# Reshaping a nanobody's loops against prefoldin subunit 4

The starting design is a 124-residue nanobody that rests two of its binding loops, CDR2 and CDR3, against the helices of prefoldin subunit 4 from Gamasina mites. All structures and binding outcomes here are computed, and none has been measured.

Target sequence: MTQTLSSDEVNITVEDQLQINQFARHNQNLQELEAAIKAKNEEVQKLQDAADELMLGEDEDQIPYKMGDVFIDLPSDEIQGRLDADKEELERQISEYKDQIAQLKARMTELKTTLYGKFGSNINLEA

Starting nanobody: QVQLVESGGGLVQAGDSLRLACAASGITLSDYSVGWFRQAPGKEREYIARIHRDGDLTYYADSVKGRYTISRDNAKNTAYLQMNSLKPEDTANYYCAAGGNLFATGRAEDYDYWGQGTQVTVSS

Predicted starting complex, target first:
């Protein structure tokens, strides 16, 4: 939360406080989404690393693959397909989170325009 | 003990509007992300809309964007799906779902509670 308003300079209505709080909520949601994307990208990288290691190993062999809490021996090409599908699903989730970030940023820009128009240099909404 | 109950389905003509409601008991719905899904006979379930807990983030599938509006009324513990300009292709069983994953992305696993569904039939 990085919003500040100088206490010795302005009269603040209830509506103004609601808009400041809304900006603060959007900023917190933005930070949480960015953290979630980072975690999912790390998971994508782990899947890519696993796929790369599989390509370097012996083909056609049965290879332990984690399913839930257990390992099951599977052919290399079947494991490659499962890794690809998991990676694609994570990438879809990342894309949806990026759309949510775009919505938040648009709403935050609208709020910045309104609040800076009202308070000018008496408010700081910059991260 | 948690229940989501959909209502407002029925038979309507193409071009008509219909409002679905999702009434919750056993949870405070405004603490959850609420999603709407639909399933036509012989087809896979489709993720069509979602509203974030605080109401500022929404999602609409391309098939319904511009025609459907999701909303919530916290005082009634109820979410709504307003459906305008209905087409025969919108005929389906409609489900609401609530999930603790506030940034849910349409995976069924993101939703903890599901309603039983309400049928919407749009005749040409």
């Amino acid at each position: 939360m990085t919003q500040t308003l100088s206490s010795d300079e302005v009269n603040i209505t209830v509506e103004d406080q609601l808009q400041i709080n809304q900006f603060a909520r959007h900023n917190q949601n933005l930070q949480e989404l960015e953290a979630a994307i980072k975690a999912k990208n790390e998971e994508v990288q782990k899947l890519q690393d696993a796929a790369d290691e599989l390509m370097l190993g012996e083909d056609e062999d049965q290879i332990p693959y984690k399913m839930g809490d257990v390992f099951i021996d599977l052919p290399s090409d079947e494991i490659q397909g499962r890794l690809d599908a998991d990676k694609e699903e994570l990438e879809r989730q990342i894309s949806e989170y990026k759309d949510q970030i775009a919505q938040l940023k648009a709403r935050m820009t609208e709020l910045k325009t309104t609040l800076y128009g009202k308070f000018g240099s008496n408010i700081n909404l910059e991260a | 003990q948690v229940q989501l109950v959909e209502s407002g389905g029925g038979l309507v003509q193409a071009g008509d509007s219909l409002r679905l409601a999702c009434a919750a008991s056993g949870i405070t719905l405004s603490d959850y992300s609420v999603g709407w899904f639909r399933q036509a006979p012989g087809k896979e379930r489709e993720y069509i809309a979602r509203i974030h807990r605080d109401g500022d983030l929404t999602y609409y599938a391309d098939s319904v964007k511009g025609r459907y509006t999701i909303s919530r009324d916290n005082a009634k513990n109820t979410a709504y799906l307003q459906m305008n300009s209905l087409k025969p292709e919108d005929t389906a069983n409609y489900y609401c779902a609530a999930g603790g994953n506030l940034f849910a992305t349409g995976r069924a696993e993101d939703y903890d509670y599901w309603g039983q569904g309400t049928q919407v039939t749009v005749s040409s």

Numbering runs sequentially along each chain, without an antibody scheme. In CDR2, the binder's Asp54 and Asp56 make polar contacts around target Arg25 and His26, while its Leu57 lies against target Gln100, Gln103 and Leu104. In CDR3, Phe103 nestles among target Asn29, Glu32, Leu33 and Tyr97, and the binder's Arg107 pairs with target Glu89. Each variant is built on the current lead, initially this design.

## Ala104Gln

Binder Ala104, in CDR3, only grazes target Gln100. Relative to the current lead, a glutamine here is predicted to disfavor complex formation. The variant has no reliable pose, so contacts cannot explain the setback, and alanine stays.

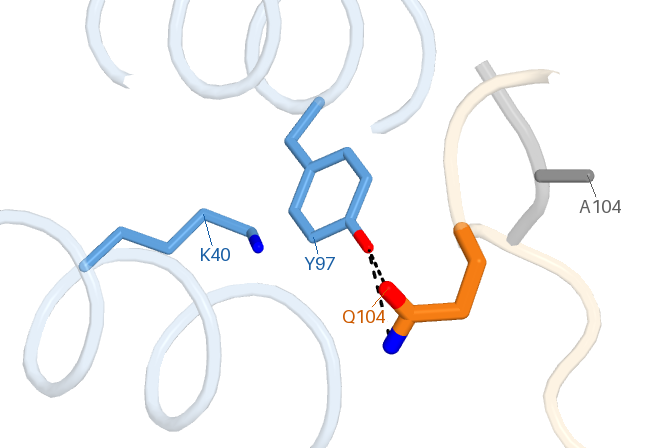
Ala104Gln near target Lys40 and Tyr97, with the old side chain gray, the new one orange and target residues blue. Dashes in these pictures mark polar contacts in a single prediction; the text counts only contacts that most of the models share.

## Asp56Asn, Leu57Lys and Tyr59Arg

In CDR2, Asp56 hydrogen-bonds to target Gln22 and His26 and contacts target Arg107. Leu57 rests on the target helix around Leu104, and Tyr59 leans on target Glu96.

The prediction marks this variant as strongly affinity-lowering, with no dependable pose. Removing a negative charge and adding two positive ones may upset both polar contacts and packing, though no single substitution can be blamed.

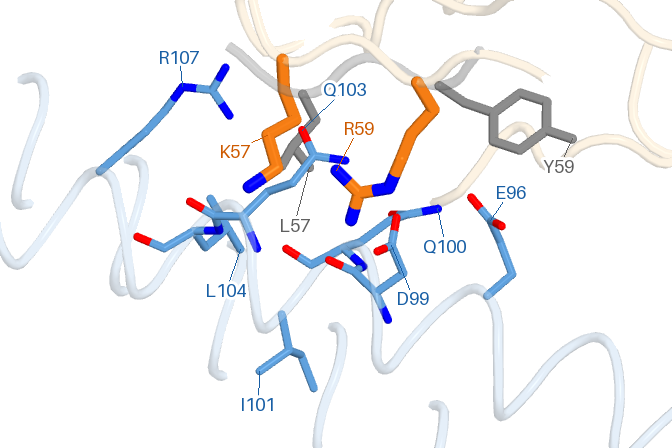
Leu57Lys and Tyr59Arg laid onto the earlier design's pose, near target Glu96, Gln100, Gln103 and Leu104.

## Leu57Phe, Ala104Trp and Thr105Leu

Three binder side chains grow: Leu57 and Ala104, both beside target Gln100, and Thr105, which sits against target Glu96 and Tyr97. The predicted call is sharply reduced binding. The nanobody's placement becomes uncertain, perhaps because so much added bulk keeps the loops from lying close to the helices.

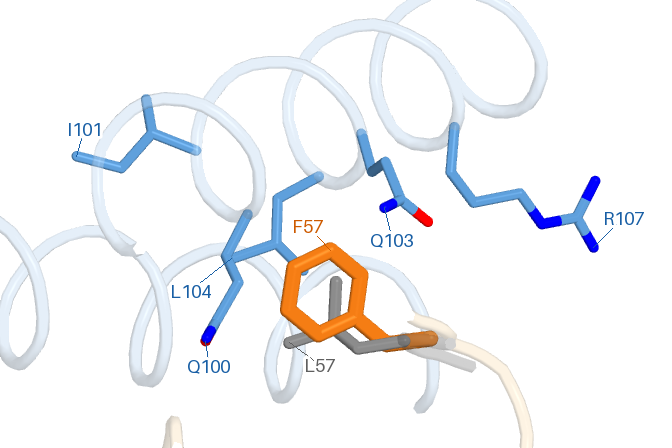
Leu57Phe beside target Gln100, Gln103, Leu104 and Arg107.

## Arg50Tyr, His52Ser and Thr58Pro

In CDR2, Arg50 and His52 lightly brush target Gln100 and Asn29, respectively, while Thr58 makes a backbone hydrogen bond to target Gln103.

These substitutions are expected to render the nanobody less potent at binding, and no clear pose emerges. Proline restricts the backbone and lacks an amide hydrogen, so it could disturb that bond, but its effect is not isolated.

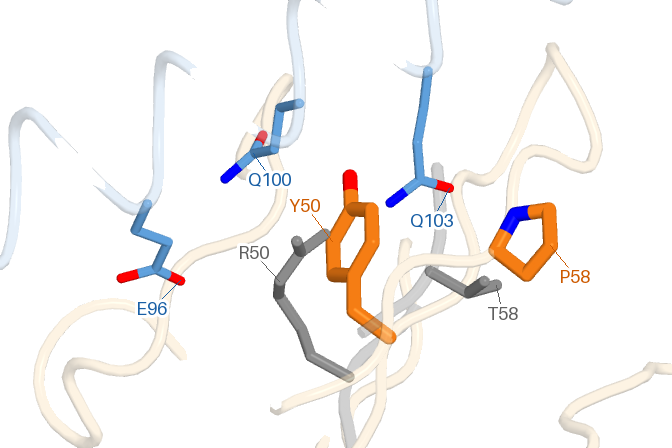
Thr58Pro and Arg50Tyr with target Glu96, Gln100 and Gln103.

## Asp54Leu, Asn101Leu and Arg107Thr

Binder Asp54 forms a salt bridge with target Arg25 and a hydrogen bond to Asn29. In CDR3, Asn101 skims target Tyr97, and Arg107 has its salt bridge to target Glu89.

In predicted binding, the advantage goes to the current lead by a wide margin. The variant cannot be placed reliably. Neither leucine nor threonine can form a salt bridge, so giving up both charge pairs may contribute.

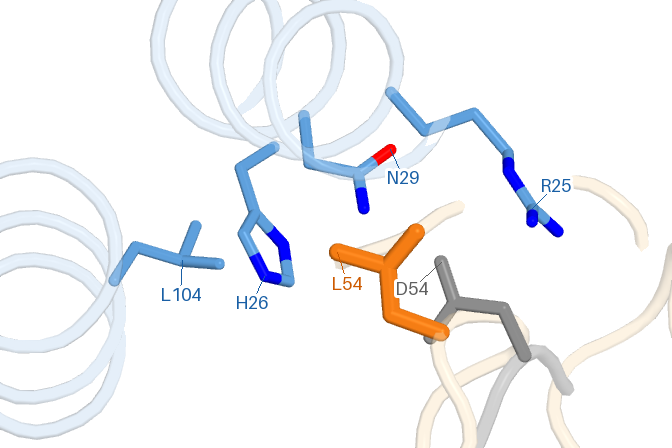
Asp54Leu near target Arg25, His26, Asn29 and Leu104.

## Phe103Gln

Binder Phe103 fits its ring among target Asn29, Glu32, Leu33 and Tyr97. Compared with the current lead, glutamine is modelled as disfavoring complex formation, and the pose is unresolved. A flexible, polar side chain is probably a poor replacement for a broad ring against leucine and tyrosine.

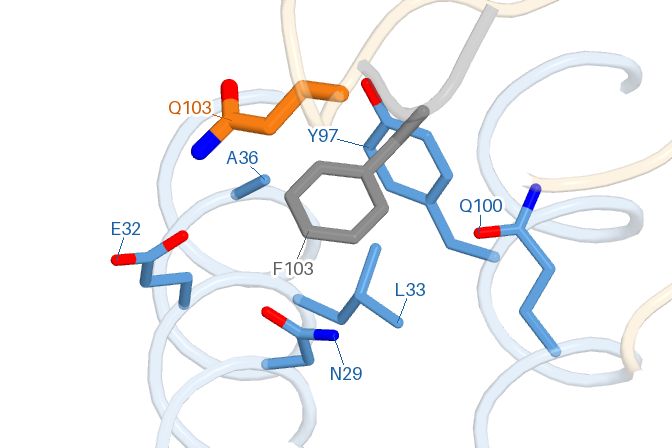
Phe103Gln among target Asn29, Glu32, Leu33 and Tyr97.

## Arg50Asp, Thr105Val and Arg107His

Binder Arg50 just reaches target Gln100, Thr105 touches target Glu96 and Tyr97, and Arg107 meets target Glu89 and Gln93.

This variant is computed to be strongly affinity-lowering and lacks a trustworthy pose. Charge is a plausible cause, since the binder loses two arginines and gains an aspartate near an acidic stretch of helix.

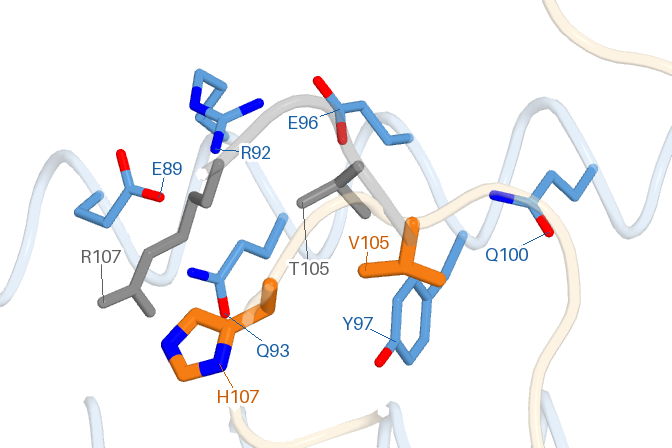
Thr105Val and Arg107His near target Glu89, Gln93, Glu96 and Tyr97.

## Leu57Phe

Here binder Leu57 changes alone, at its seat on target Gln100, Gln103 and Leu104. The predicted call is reduced binding, with no settled pose to inspect. Both side chains are hydrophobic, which suggests that shape matters: branched leucine may fit where a larger, flat ring does not.

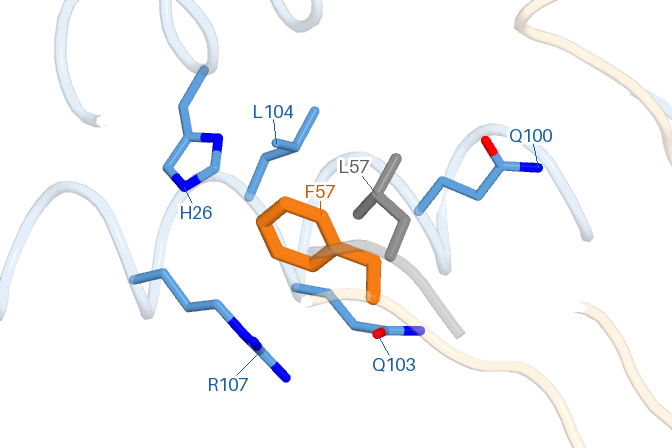
Leu57Phe with target His26, Gln100, Gln103, Leu104 and Arg107.

## Asp56Asn, Thr58Ala and Phe103Tyr

Binder Asp56 hydrogen-bonds to target Gln22 and His26, Thr58 has a backbone bond to target Gln103, and Phe103 lies against target Leu33 and Tyr97.

Together, the substitutions are predicted to make the nanobody far less potent at binding. Without a credible pose, the effects of the two CDR2 changes and the ring's new hydroxyl cannot be traced.

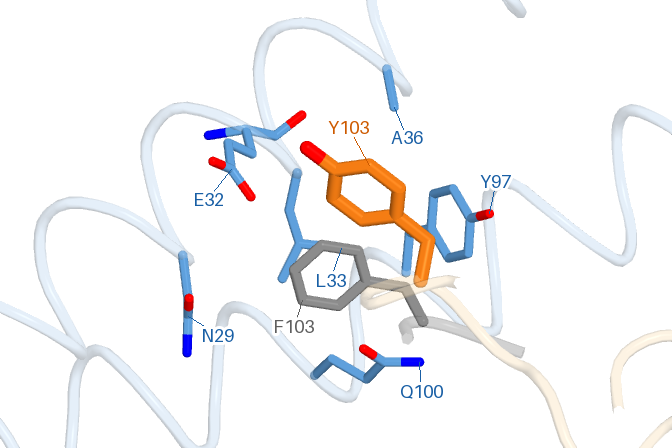
Phe103Tyr near target Asn29, Glu32, Leu33 and Tyr97.

## Arg50Met, Thr58Ile and Thr105Leu

Three polar binder residues turn hydrophobic: Arg50 near target Gln100, Thr58 at target Gln103, and Thr105 on target Glu96 and Tyr97.

The current lead holds a large advantage in computed binding, so the starting design still stands. The variant's position is uncertain, but greasy side chains may be poor partners for a surface rich in glutamine and glutamate.

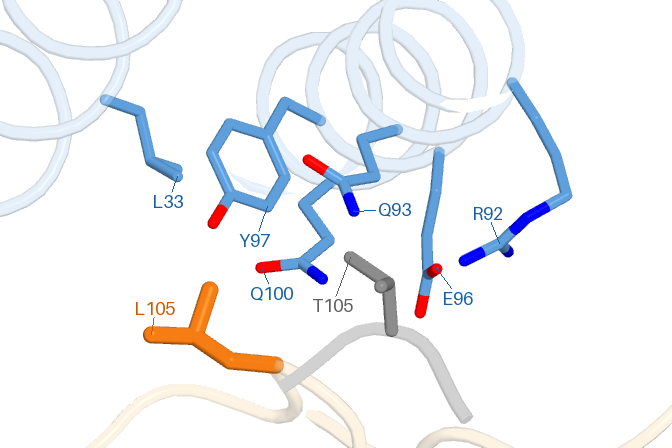
Thr105Leu beside target Gln93, Glu96, Tyr97 and Gln100.

## His52Asn, Gly55Val and Leu102Lys

Binder His52 makes only glancing contact with target Asn29. Neither Gly55 in CDR2 nor Leu102 in CDR3 touches the target consistently. Relative to the current lead, this trio is predicted to favor complex formation strongly, and all three substitutions carry forward.

Asn52 now hydrogen-bonds to target Gln100, Val55 rests against target His26, and Lys102 makes a hydrogen bond to target Asn29 and a salt bridge with Glu32. Elsewhere, framework Tyr47 gains a hydrogen bond to target Glu96, while binder Ala104 and Gly106 gain backbone bonds to target Gln100 and Glu96, respectively.

In exchange, binder Asp54 loses its salt bridge to target Arg25, Asp56 its bond to target Gln22, and Arg107 its packing against target Gln93. The likely benefit is that underused positions now complement their neighbours, though the credit belongs to the set.

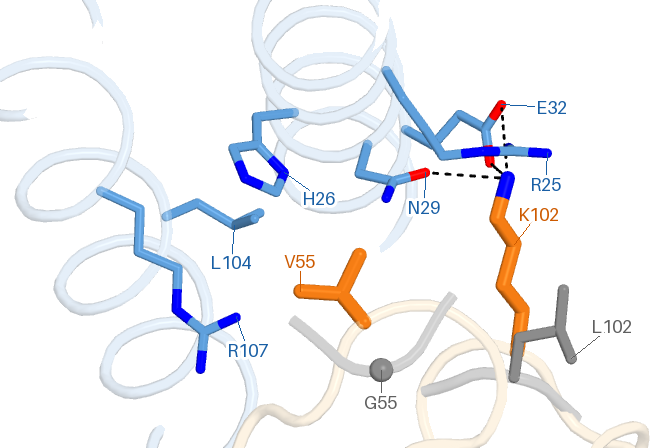
Gly55Val and Leu102Lys with target Arg25, His26, Asn29 and Glu32.

## Ala104Arg

In the new lead, binder Ala104 has a backbone hydrogen bond to target Gln100. The arginine variant is predicted to be strongly affinity-lowering.

That bond survives, and binder Arg107 gains a salt bridge to target Glu89. However, target Glu96 loses its packing with binder Tyr47 and Thr105 and its bond to Gly106. The long, charged side chain may shift CDR3 away from this cluster.

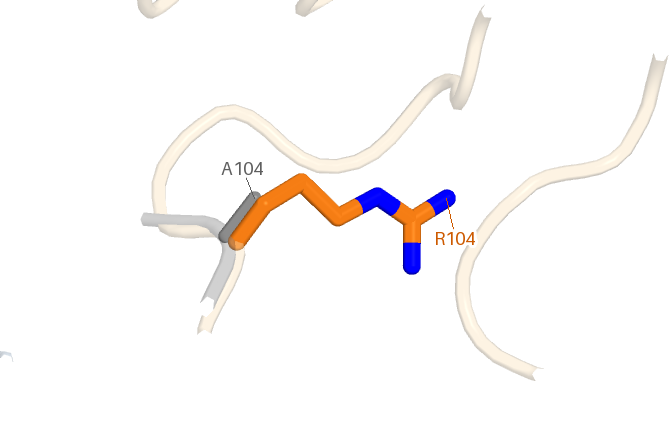
Ala104Arg, with no target residue close enough to be drawn.

## Leu57Tyr

Binder Leu57 still contacts target Gln100, Gln103 and Leu104. With tyrosine, the predicted call is greatly reduced binding.

The ring keeps only the Leu104 contact, and at target Gln93, packing by binder Arg107 replaces that by Thr105. As with phenylalanine, an aromatic ring seems to fit this spot less well than leucine.

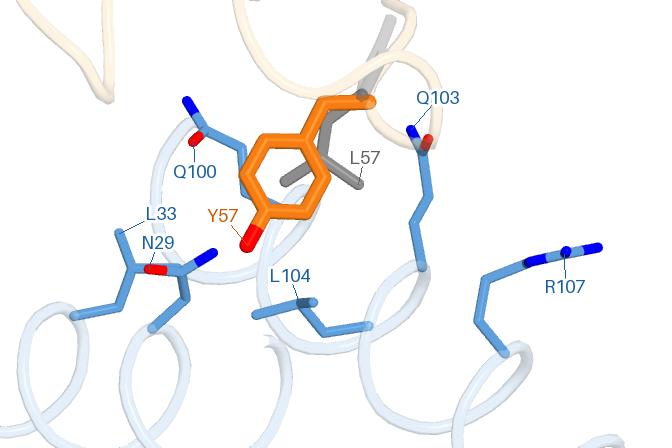
Leu57Tyr near target Gln100, Gln103, Leu104 and Arg107.

## Phe103Tyr

This time the hydroxyl is the only addition, on the binder ring that sits among target Asn29, Glu32, Leu33 and Tyr97. It leaves the nanobody about equally potent in predicted binding, so phenylalanine stays.

Tyrosine preserves the packing and adds hydrogen bonds to target Asn29 and Glu32. Those bonds may only repay the cost of taking polar groups out of water.

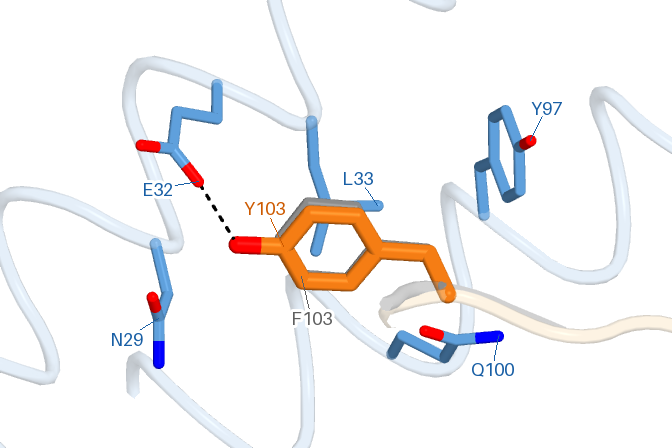
Phe103Tyr among target Asn29, Glu32, Leu33, Tyr97 and Gln100.

## Ala104Gln alongside Asn52, Val55 and Lys102

Glutamine returns to binder position 104, where alanine now makes a backbone bond to target Gln100. In predicted binding, the advantage goes to the variant, which becomes the current lead.

Gln104 keeps the same bond and adds no contact, so the contacts do not explain the gain. The same substitution hurt the starting design, suggesting that its value depends on how the surrounding loops sit.

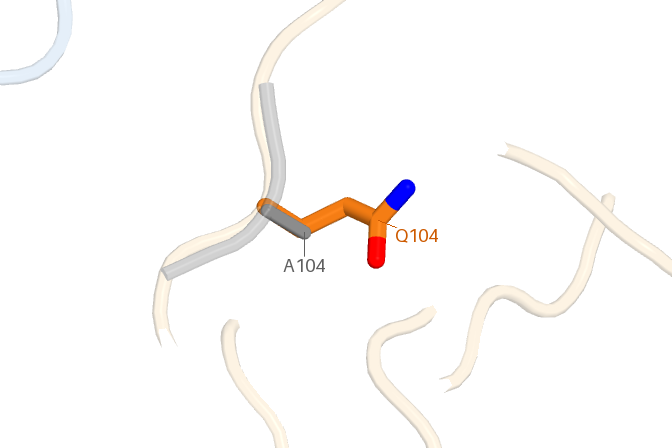
Ala104Gln, with no target residue near enough to appear.

## Arg50Ser, Leu57Asn and Phe103Arg

Binder Arg50 now forms a salt bridge with target Glu96. Leu57 covers the patch around target Leu104, and Phe103 the one around target Leu33 and Tyr97.

Against the current lead, these substitutions are predicted to disfavor complex formation heavily, and they are not kept. No convincing pose remains, plausibly because a charge pair and two hydrophobic anchors disappear together.

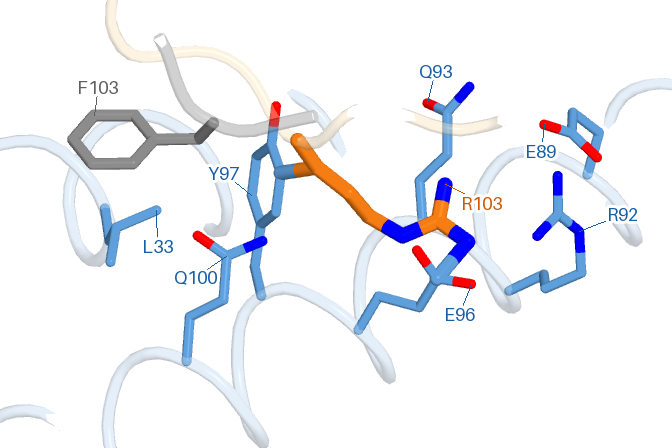
Phe103Arg near target Leu33, Gln93, Glu96 and Tyr97.

## The resulting design

The best design carries His52Asn, Gly55Val, Leu102Lys and Ala104Gln. Its predicted binding is far better than the starting design's, and its interface is modelled with confidence.

Final nanobody: QVQLVESGGGLVQAGDSLRLACAASGITLSDYSVGWFRQAPGKEREYIARINRDVDLTYYADSVKGRYTISRDNAKNTAYLQMNSLKPEDTANYYCAAGGNKFQTGRAEDYDYWGQGTQVTVSS

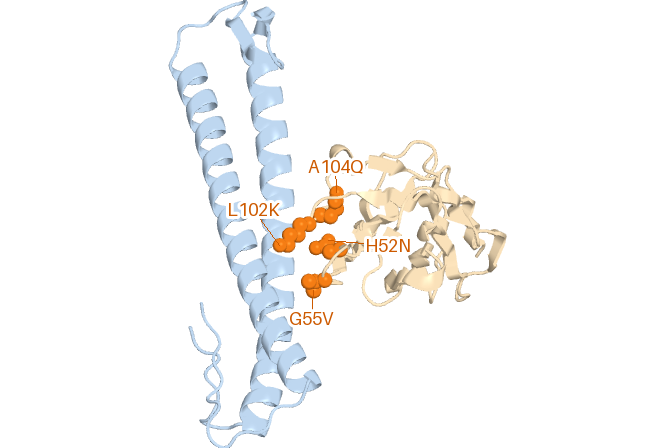
The whole final complex, with the target pale blue, the binder pale orange and side chains that differ from the start as orange spheres.

## What this target wants from a binder

The predictions favor two hydrophobic anchors: leucine at binder position 57, against target Gln100, Gln103 and Leu104, and an aromatic ring at binder position 103, against target Leu33 and Tyr97. Phenylalanine and tyrosine serve about equally there.

Around these anchors, they favor the combination of an amide at 52 for target Gln100, a small hydrophobic side chain at 55 for target His26, and a positive charge at 102 for target Glu32. Target Glu96 is a hub worth preserving, met by binder Tyr47, Arg50, Tyr59, Thr105 and Gly106. With that arrangement in place, glutamine is preferred at binder position 104.

The predictions argue against aromatic rings at 57, glutamine at 103 and arginine at 104. Variants replacing binder Arg50, Asp56, Thr58, Thr105 or Arg107 also fare poorly, but always with other substitutions alongside, so the case for keeping each of those is less direct.